Q: The target is a TfoX C-terminal domain-containing protein from Candidatus Peregrinibacteria: MGQLKTLPNIGKKMEKHLSEIGVSTLNDLKKMGALEAWRRIRAKDPQKDCCICALYALEGAIMGIRWHELPEKVKEALREKANEERTASF

The starting minibinder is: NNLDNLSPSERFTVLAGRRIEALQGRMYDLVFVFDESNADKYSEINRDLMRVGDELAKSGLSDADKISILRKIMSFRSQYLAVLAAQ

Predicted starting complex, target first:
Amino acid sequence: MGQLKTLPNIGKKMEKHLSEIGVSTLNDLKKMGALEAWRRIRAKDPQKDCCICALYALEGAIMGIRWHELPEKVKEALREKANEERTASF
Amino acid sequence: NNLDNLSPSERFTVLAGRRIEALQGRMYDLVFVFDESNADKYSEINRDLMRVGDELAKSGLSDADKISILRKIMSFRSQYLAVLAAQ
Repeated sequence: MGQLKTLPNIGKKMEKHLSEIGVSTLNDLKKMGALEAWRRIRAKDPQKDCCICALYALEGAIMGIRWHELPEKVKEALREKANEERTASF
Repeated sequence: NNLDNLSPSERFTVLAGRRIEALQGRMYDLVFVFDESNADKYSEINRDLMRVGDELAKSGLSDADKISILRKIMSFRSQYLAVLAAQ
């Protein structure tokens, strides 16, 4: 339960992004959820370096798997929620 | 939709999009998962992206379809160049 870098899909740069939104442990990430964490990281980064792959990476980190191994239905659900949230923000 | 049910033009568009998405994923891994510093790894991504562009240029797609795919290529290339500048 230490560094987020021990999780799959999370390197030094993503750990920094997560710390900037108050996420320092796996439990923090699980409580916030991948979608909300992804949104907050994007909100702080006006250049929007965090693509949809970052959302998959965060979900995979919670599940303990490489993001390439996410079931396609999980990826689809995440994509739909990402699009719906952008629309709902109006 | 299943690739088998698509026209050749539609199939090319779907496959090209998937290739560009795969390149985006490879770059995400290099930058955010592996903290990769070896420039050769990034050059491989650029070469693969240029192959998609070459195939697009040789395709029989309409100008509108080519422009749509080209826009995705150029958007990714802009991201790629930003990553290189940050190295």

A: All structures and changes in binding here are predictions, not measurements.

Q: Is Asp29Met predicted to improve on the starting binder?

A: No, predicted binding declines sharply. Asp29, on the binder's first helix, forms a salt bridge with target Arg66 and a hydrogen bond with target Trp67. Methionine lacks the carboxylate for these, which probably explains why no reliable complex emerges.

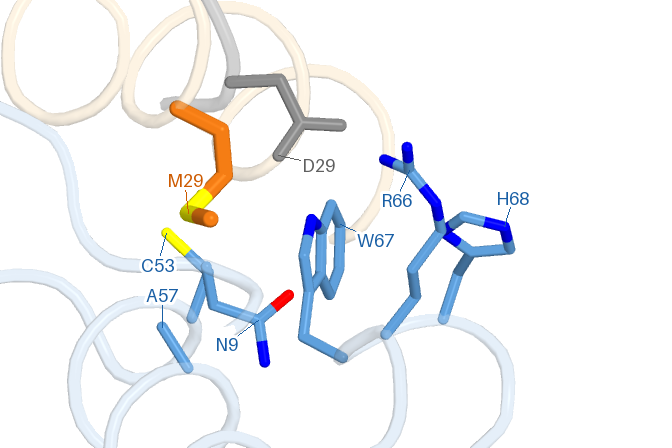
Asp29Met near target Arg66 and Trp67, with the old side chain gray, the new one orange and target residues blue. Throughout, dashed lines are the polar contacts of just the one model drawn; the discussion ignores those that don't recur across predictions.

Q: Does Asp29Ser/Val33Thr/Phe34Ala make a better binder?

A: No, a much worse one is predicted, with no dependable pose. Serine gives up the salt bridge, threonine adds polarity against target Asn9, and alanine removes a loop ring that grazes target Arg66. Their effects cannot be separated.

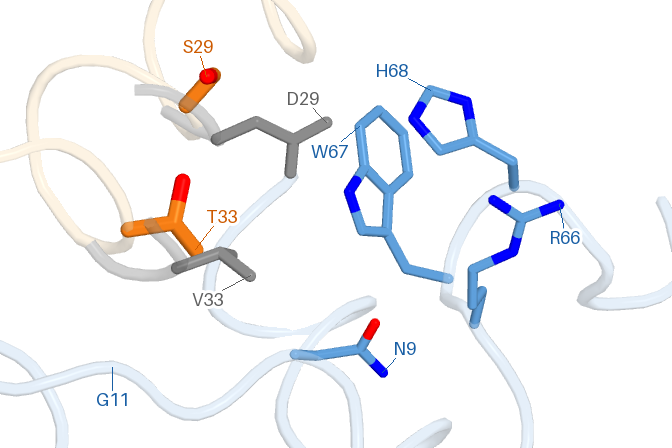
Val33Thr and Asp29Ser near target Asn9, Arg66 and Trp67.

Q: True or false: Val31Leu/Val33Ile strengthens predicted binding.

A: False; it gets weaker, and the placement becomes uncertain. These first-helix valines rest against target Lys13 and Asn9, respectively. Both replacements stay hydrophobic but grow, so crowding is possible.

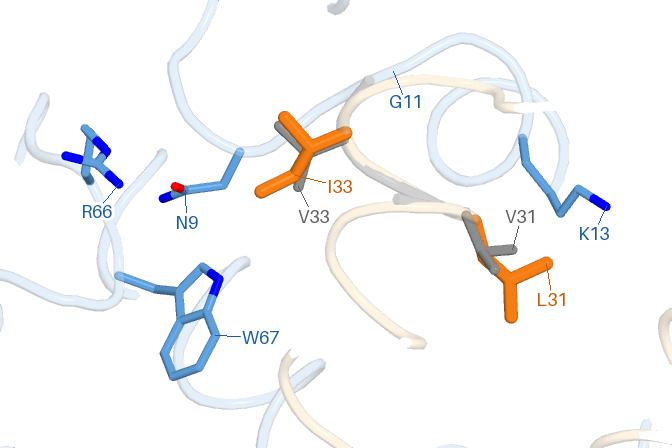
Val33Ile and Val31Leu near target Asn9 and Lys13.

Q: Say what Tyr28Phe/Asp29Tyr/Phe32Met/Asp35Glu does to the interaction.

A: It loosens the predicted interaction greatly. Binder Tyr28 lies against target Met14, Cys53, Ala54 and Ala57, Phe32 against Lys13 and His17, and Asp35 against Gly11 and Lys12. All three change while the salt bridge is lost, and no credible pose remains to single out a cause.

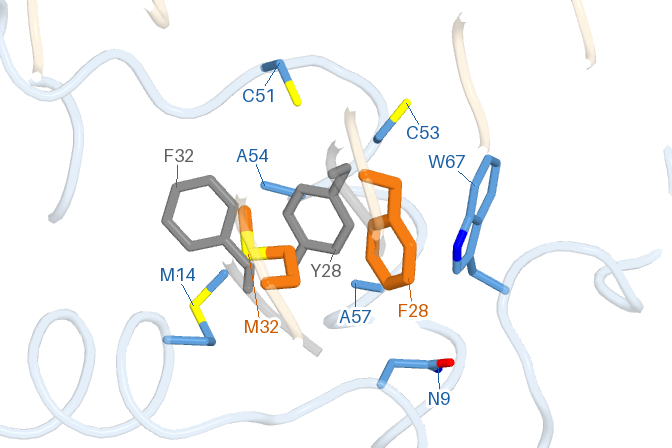
Tyr28Phe and Phe32Met near target Met14, Cys53 and Ala54.

Q: Compared with the baseline, does Val31Ile/Phe32Tyr/Phe76Leu bind better?

A: Yes, predicted binding improves, making this the new baseline. Ile31 still leans on target Lys13. Tyr32 keeps its backbone hydrogen bond to target Gly11 and trades His17 packing for a hydrogen bond to the Asp49 backbone. Leu76, on the third helix, makes no lasting target contact. The added hydroxyl may help, but it is not tested alone.

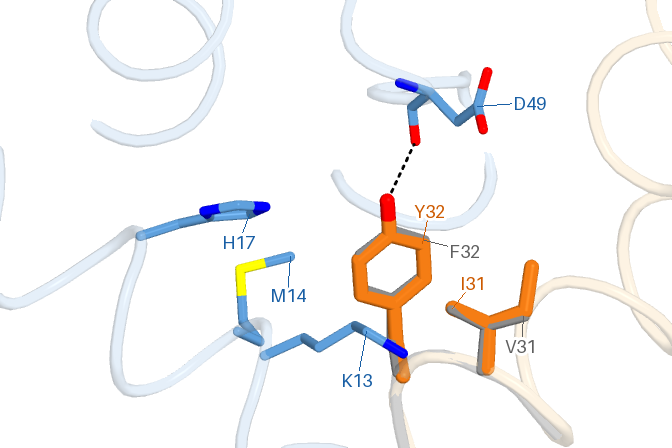
Phe32Tyr and Val31Ile near target Lys13, His17 and Asp49.

Q: Does Ile31Leu/Phe34Tyr make this a better binder?

A: No, it is predicted to be about the same, and the baseline stays. Leu31 touches target Lys13 more lightly, while either ring at 34 only brushes target Arg66. Leucine's acceptability here casts suspicion on Val33Ile in the earlier pair, though the background differs.

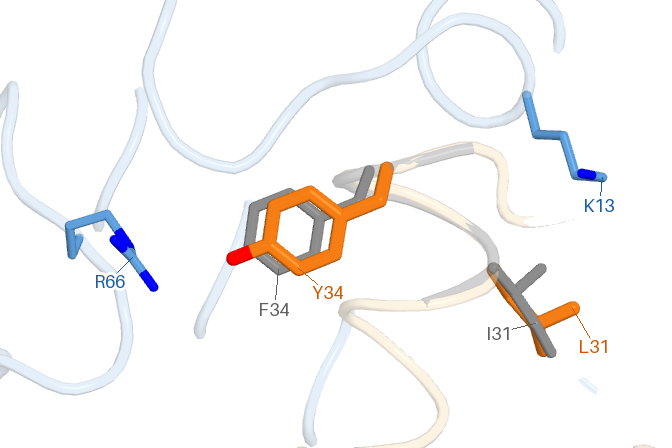
Ile31Leu and Phe34Tyr beside target Lys13 and Arg66.

Q: True or false: Asp29Gly/Tyr32Glu/Asp35Ala strengthens binding.

A: False; predicted binding is far weaker, with no trustworthy pose. Glycine abandons the links to target Arg66, Trp67 and His68 and favors helices poorly. Glutamate puts negative charge near target Asp49, and alanine cannot offer a side-chain hydrogen bond to the target's Lys12 backbone. Any of these could contribute.

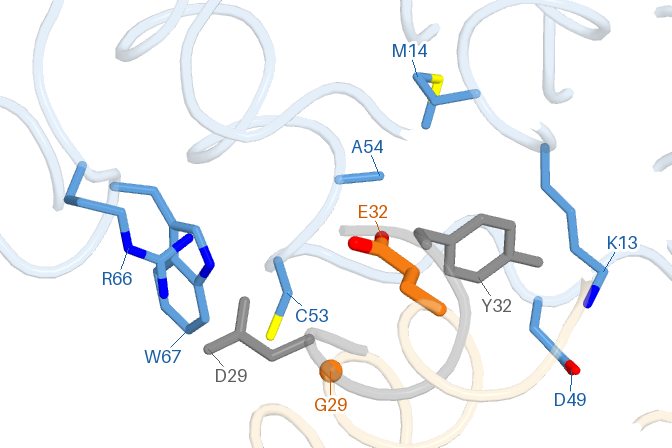
Tyr32Glu and Asp29Gly overlaid on the baseline pose, near target Asp49, Arg66 and Trp67.

Q: What does Tyr28Asp/Asp29Leu/Val33Pro do to the interaction?

A: It loosens it severely in the prediction, leaving the pose unresolved. Aspartate brings charge to the nonpolar patch of target Cys53, Ala54 and Ala57, leucine cannot pair with target Arg66, and proline may distort the helix end beside target Asn9.

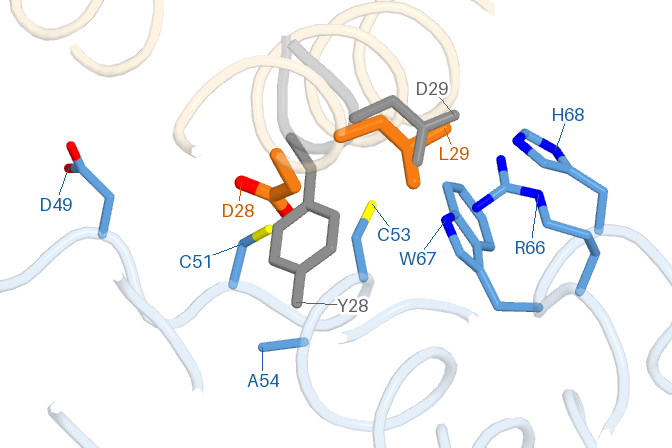
Tyr28Asp and Asp29Leu overlaid on the baseline pose, near target Cys53, Ala54 and Arg66.

Q: Does Tyr28Leu improve on the baseline?

A: No, predicted binding falls steeply and no convincing complex forms. Leucine is hydrophobic too, so greasiness alone seems insufficient for the target patch around Ala54. Tyrosine's reach, flat ring or hydroxyl probably matters.

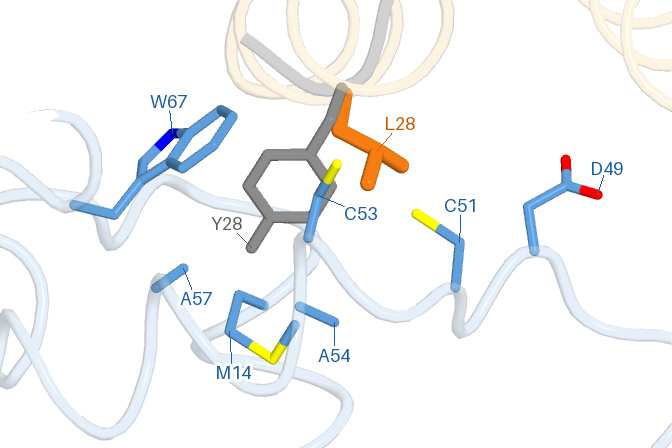
Tyr28Leu overlaid on the baseline pose, near target Cys53, Ala54 and Ala57.

Q: Does Tyr32Asn make a better binder?

A: No, a worse one is predicted. The backbone bond to target Gly11 survives, but the shorter side chain loses target Lys13 and Asp49. Binder Asp35 also lets go of Lys12, and Tyr28 of Cys53. New polar links, from binder Glu21 to target Tyr56 and Arg79 and from Tyr28 to Asn9, apparently cannot compensate.

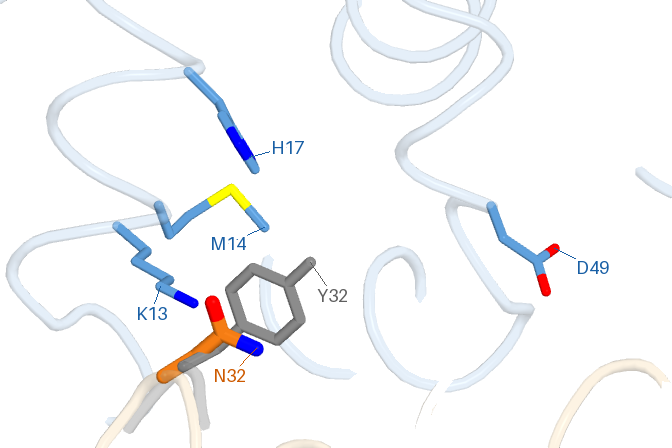
Tyr32Asn near target Lys13 and Asp49.

Q: True or false: Glu21Phe/Tyr32Pro/Val33Ala/Phe34Glu strengthens binding.

A: False; predicted binding gets much weaker, without a reliable pose. Glu21 and Phe34 contribute little contact in the baseline, and Ala33 offers target Asn9 a smaller surface. Proline at 32 is a likely culprit, since it removes the ring and backbone NH beside target Gly11, but it is not isolated.

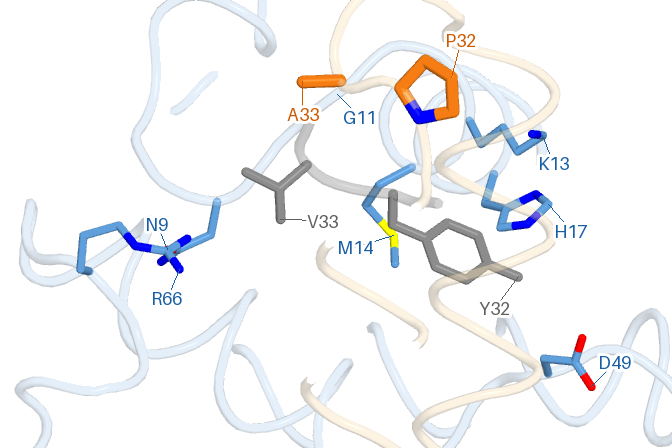
Tyr32Pro and Val33Ala overlaid on the baseline pose, near target Asn9, Gly11 and Lys13.

Q: Say what Glu44Lys does to the interaction.

A: It tightens the predicted interaction and is carried forward. Neither residue at this second-helix position touches the target consistently, so direct contacts do not explain the gain.

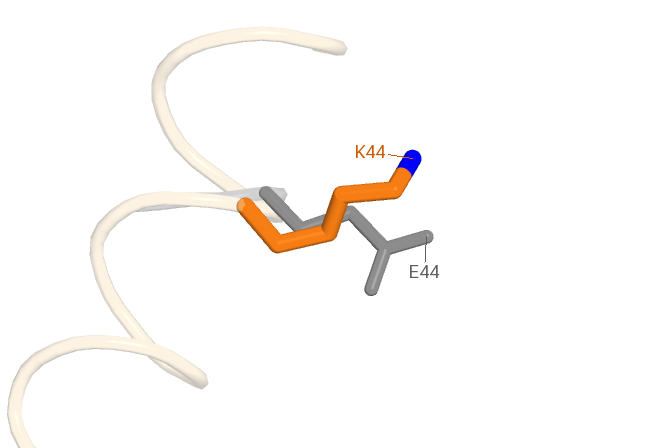
Glu44Lys, with no target residue close enough to be drawn.

Q: Against this baseline, does Tyr28Arg/Tyr32Leu bind better?

A: No, predicted binding drops sharply, and the placement is uncertain. Arginine puts charge where Tyr28 meets target Cys53, Ala54, Ala57 and Trp67, while leucine replaces the ring against target Lys13. The result fits the losses seen on replacing either tyrosine alone.

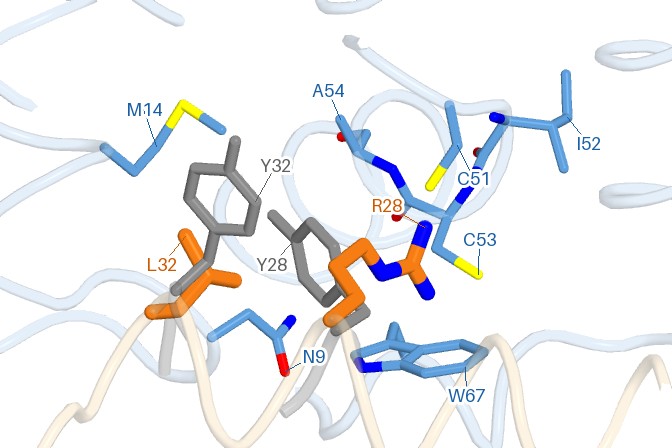
Tyr28Arg and Tyr32Leu overlaid on the baseline pose, near target Met14, Ala54 and Trp67.

Q: Does Gln24Met/Leu30Lys/Val33Ala/Asn46Met make a better binder?

A: Yes, it is predicted to, and it becomes the baseline. On the first helix, Met24 settles against target Cys51, which glutamine only skims, and Ala33 still meets target Asn9. Lys30 and Met46 make no persistent target contact. Both binder tyrosines now reach target Met14, and Tyr28 bonds to the Asn9 backbone, although Asp29 loses its bond to His68. Closer nonpolar packing may explain the gain, but no single mutation can be credited.

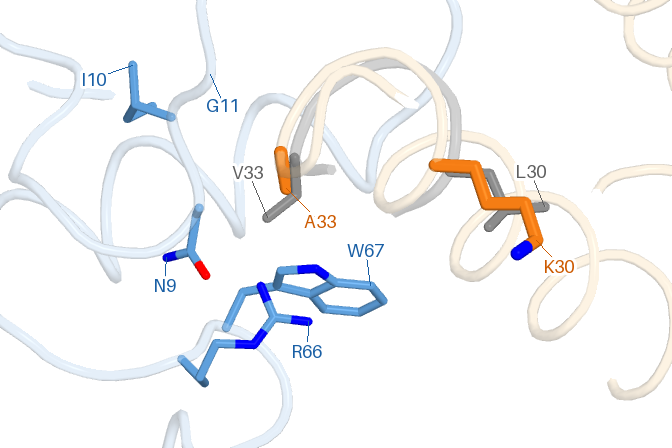
Val33Ala and Leu30Lys near target Asn9, Arg66 and Trp67.

Q: True or false: Gly17Ser/Arg19Leu strengthens binding.

A: True, predicted binding improves, and both are kept. Neither first-helix position contacts the target steadily beforehand, and afterward only Ser17 grazes target Phe90. The pose shifts, however: binder Ile20 meets Phe90, and Glu21 lies against target Ile52 and hydrogen-bonds to Tyr56, while Asp35 loses a bond to the Lys13 backbone. The benefit seems indirect, perhaps through a firmer helix.

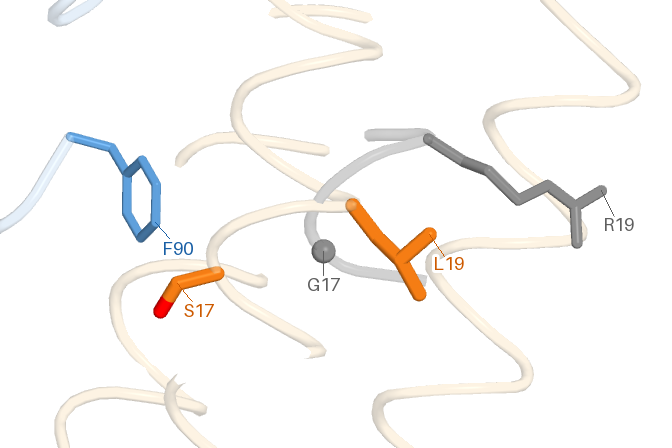
Gly17Ser and Arg19Leu near target Phe90.

Q: What does Gly25Asp/Phe34Gln/Met46Arg/Arg47Glu do to the interaction?

A: It greatly loosens the predicted interaction, and no dependable pose remains. Aspartate adds bulk and charge near target Cys53 and Trp67, and glutamine removes the ring now resting on target Arg66. On the second helix, Met46 by now lies against target Asp49 and Cys51, and Arg47 against Gln47 and Asp49. Glutamate there could repel Asp49, but the causes are entangled.

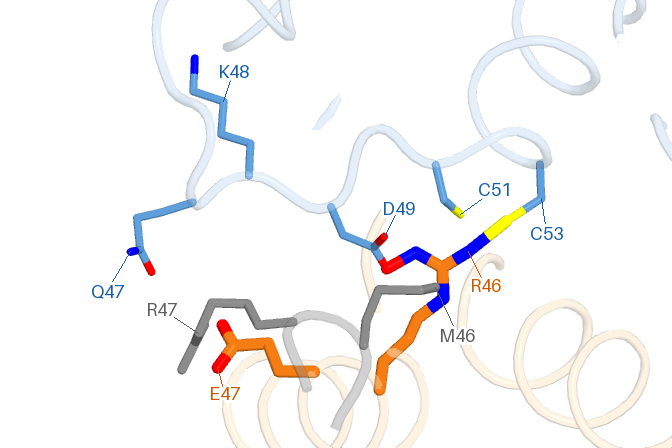
Met46Arg and Arg47Glu near target Gln47, Asp49 and Cys51.

Q: Which design is best overall?

A: The one completed by Gly17Ser/Arg19Leu, which has a confidently modelled interface and is predicted to bind far better than the start: NNLDNLSPSERFTVLASRLIEALMGRMYDKIYAFDESNADKYSKIMRDLMRVGDELAKSGLSDADKISILRKIMSLRSQYLAVLAAQ

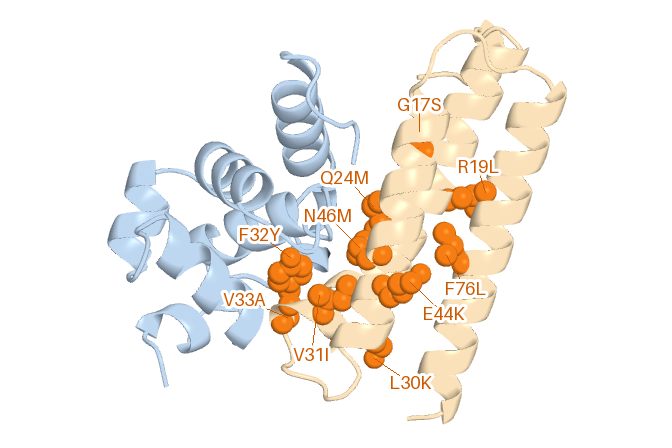
The final complex, with the target pale blue, the binder pale orange and side chains that differ from the start as orange spheres.

Q: What does this target want from a binder?

A: The predictions favor three anchors on the first helix. Tyr28 covers the target's nonpolar patch of Met14, Cys53, Ala54, Ala57 and Trp67. Asp29 supplies a carboxylate to target Arg66 and Trp67. Tyr32 lays a ring against target Lys13 and Met14, with hydrogen bonds to His17 and Asp49 and a backbone bond to Gly11.

Around these, the best model has hydrophobic binder residues at 20, 24, 46 and 50 against target Phe90, Cys51 and Cys50, a small residue at 33, an aliphatic one at 31 and a ring at 34. Binder Glu21 and Asp35 pair with target Arg79 and Lys5, and Ser43 and Arg47 meet target Asp49. These supporting roles are less well tested.

The predictions argue against replacing either tyrosine with a nonaromatic residue or removing the charge at 29. On weaker evidence from combined mutants, they also disfavor proline at the end of the first helix and new acidic residues near target Asp49 or Cys53.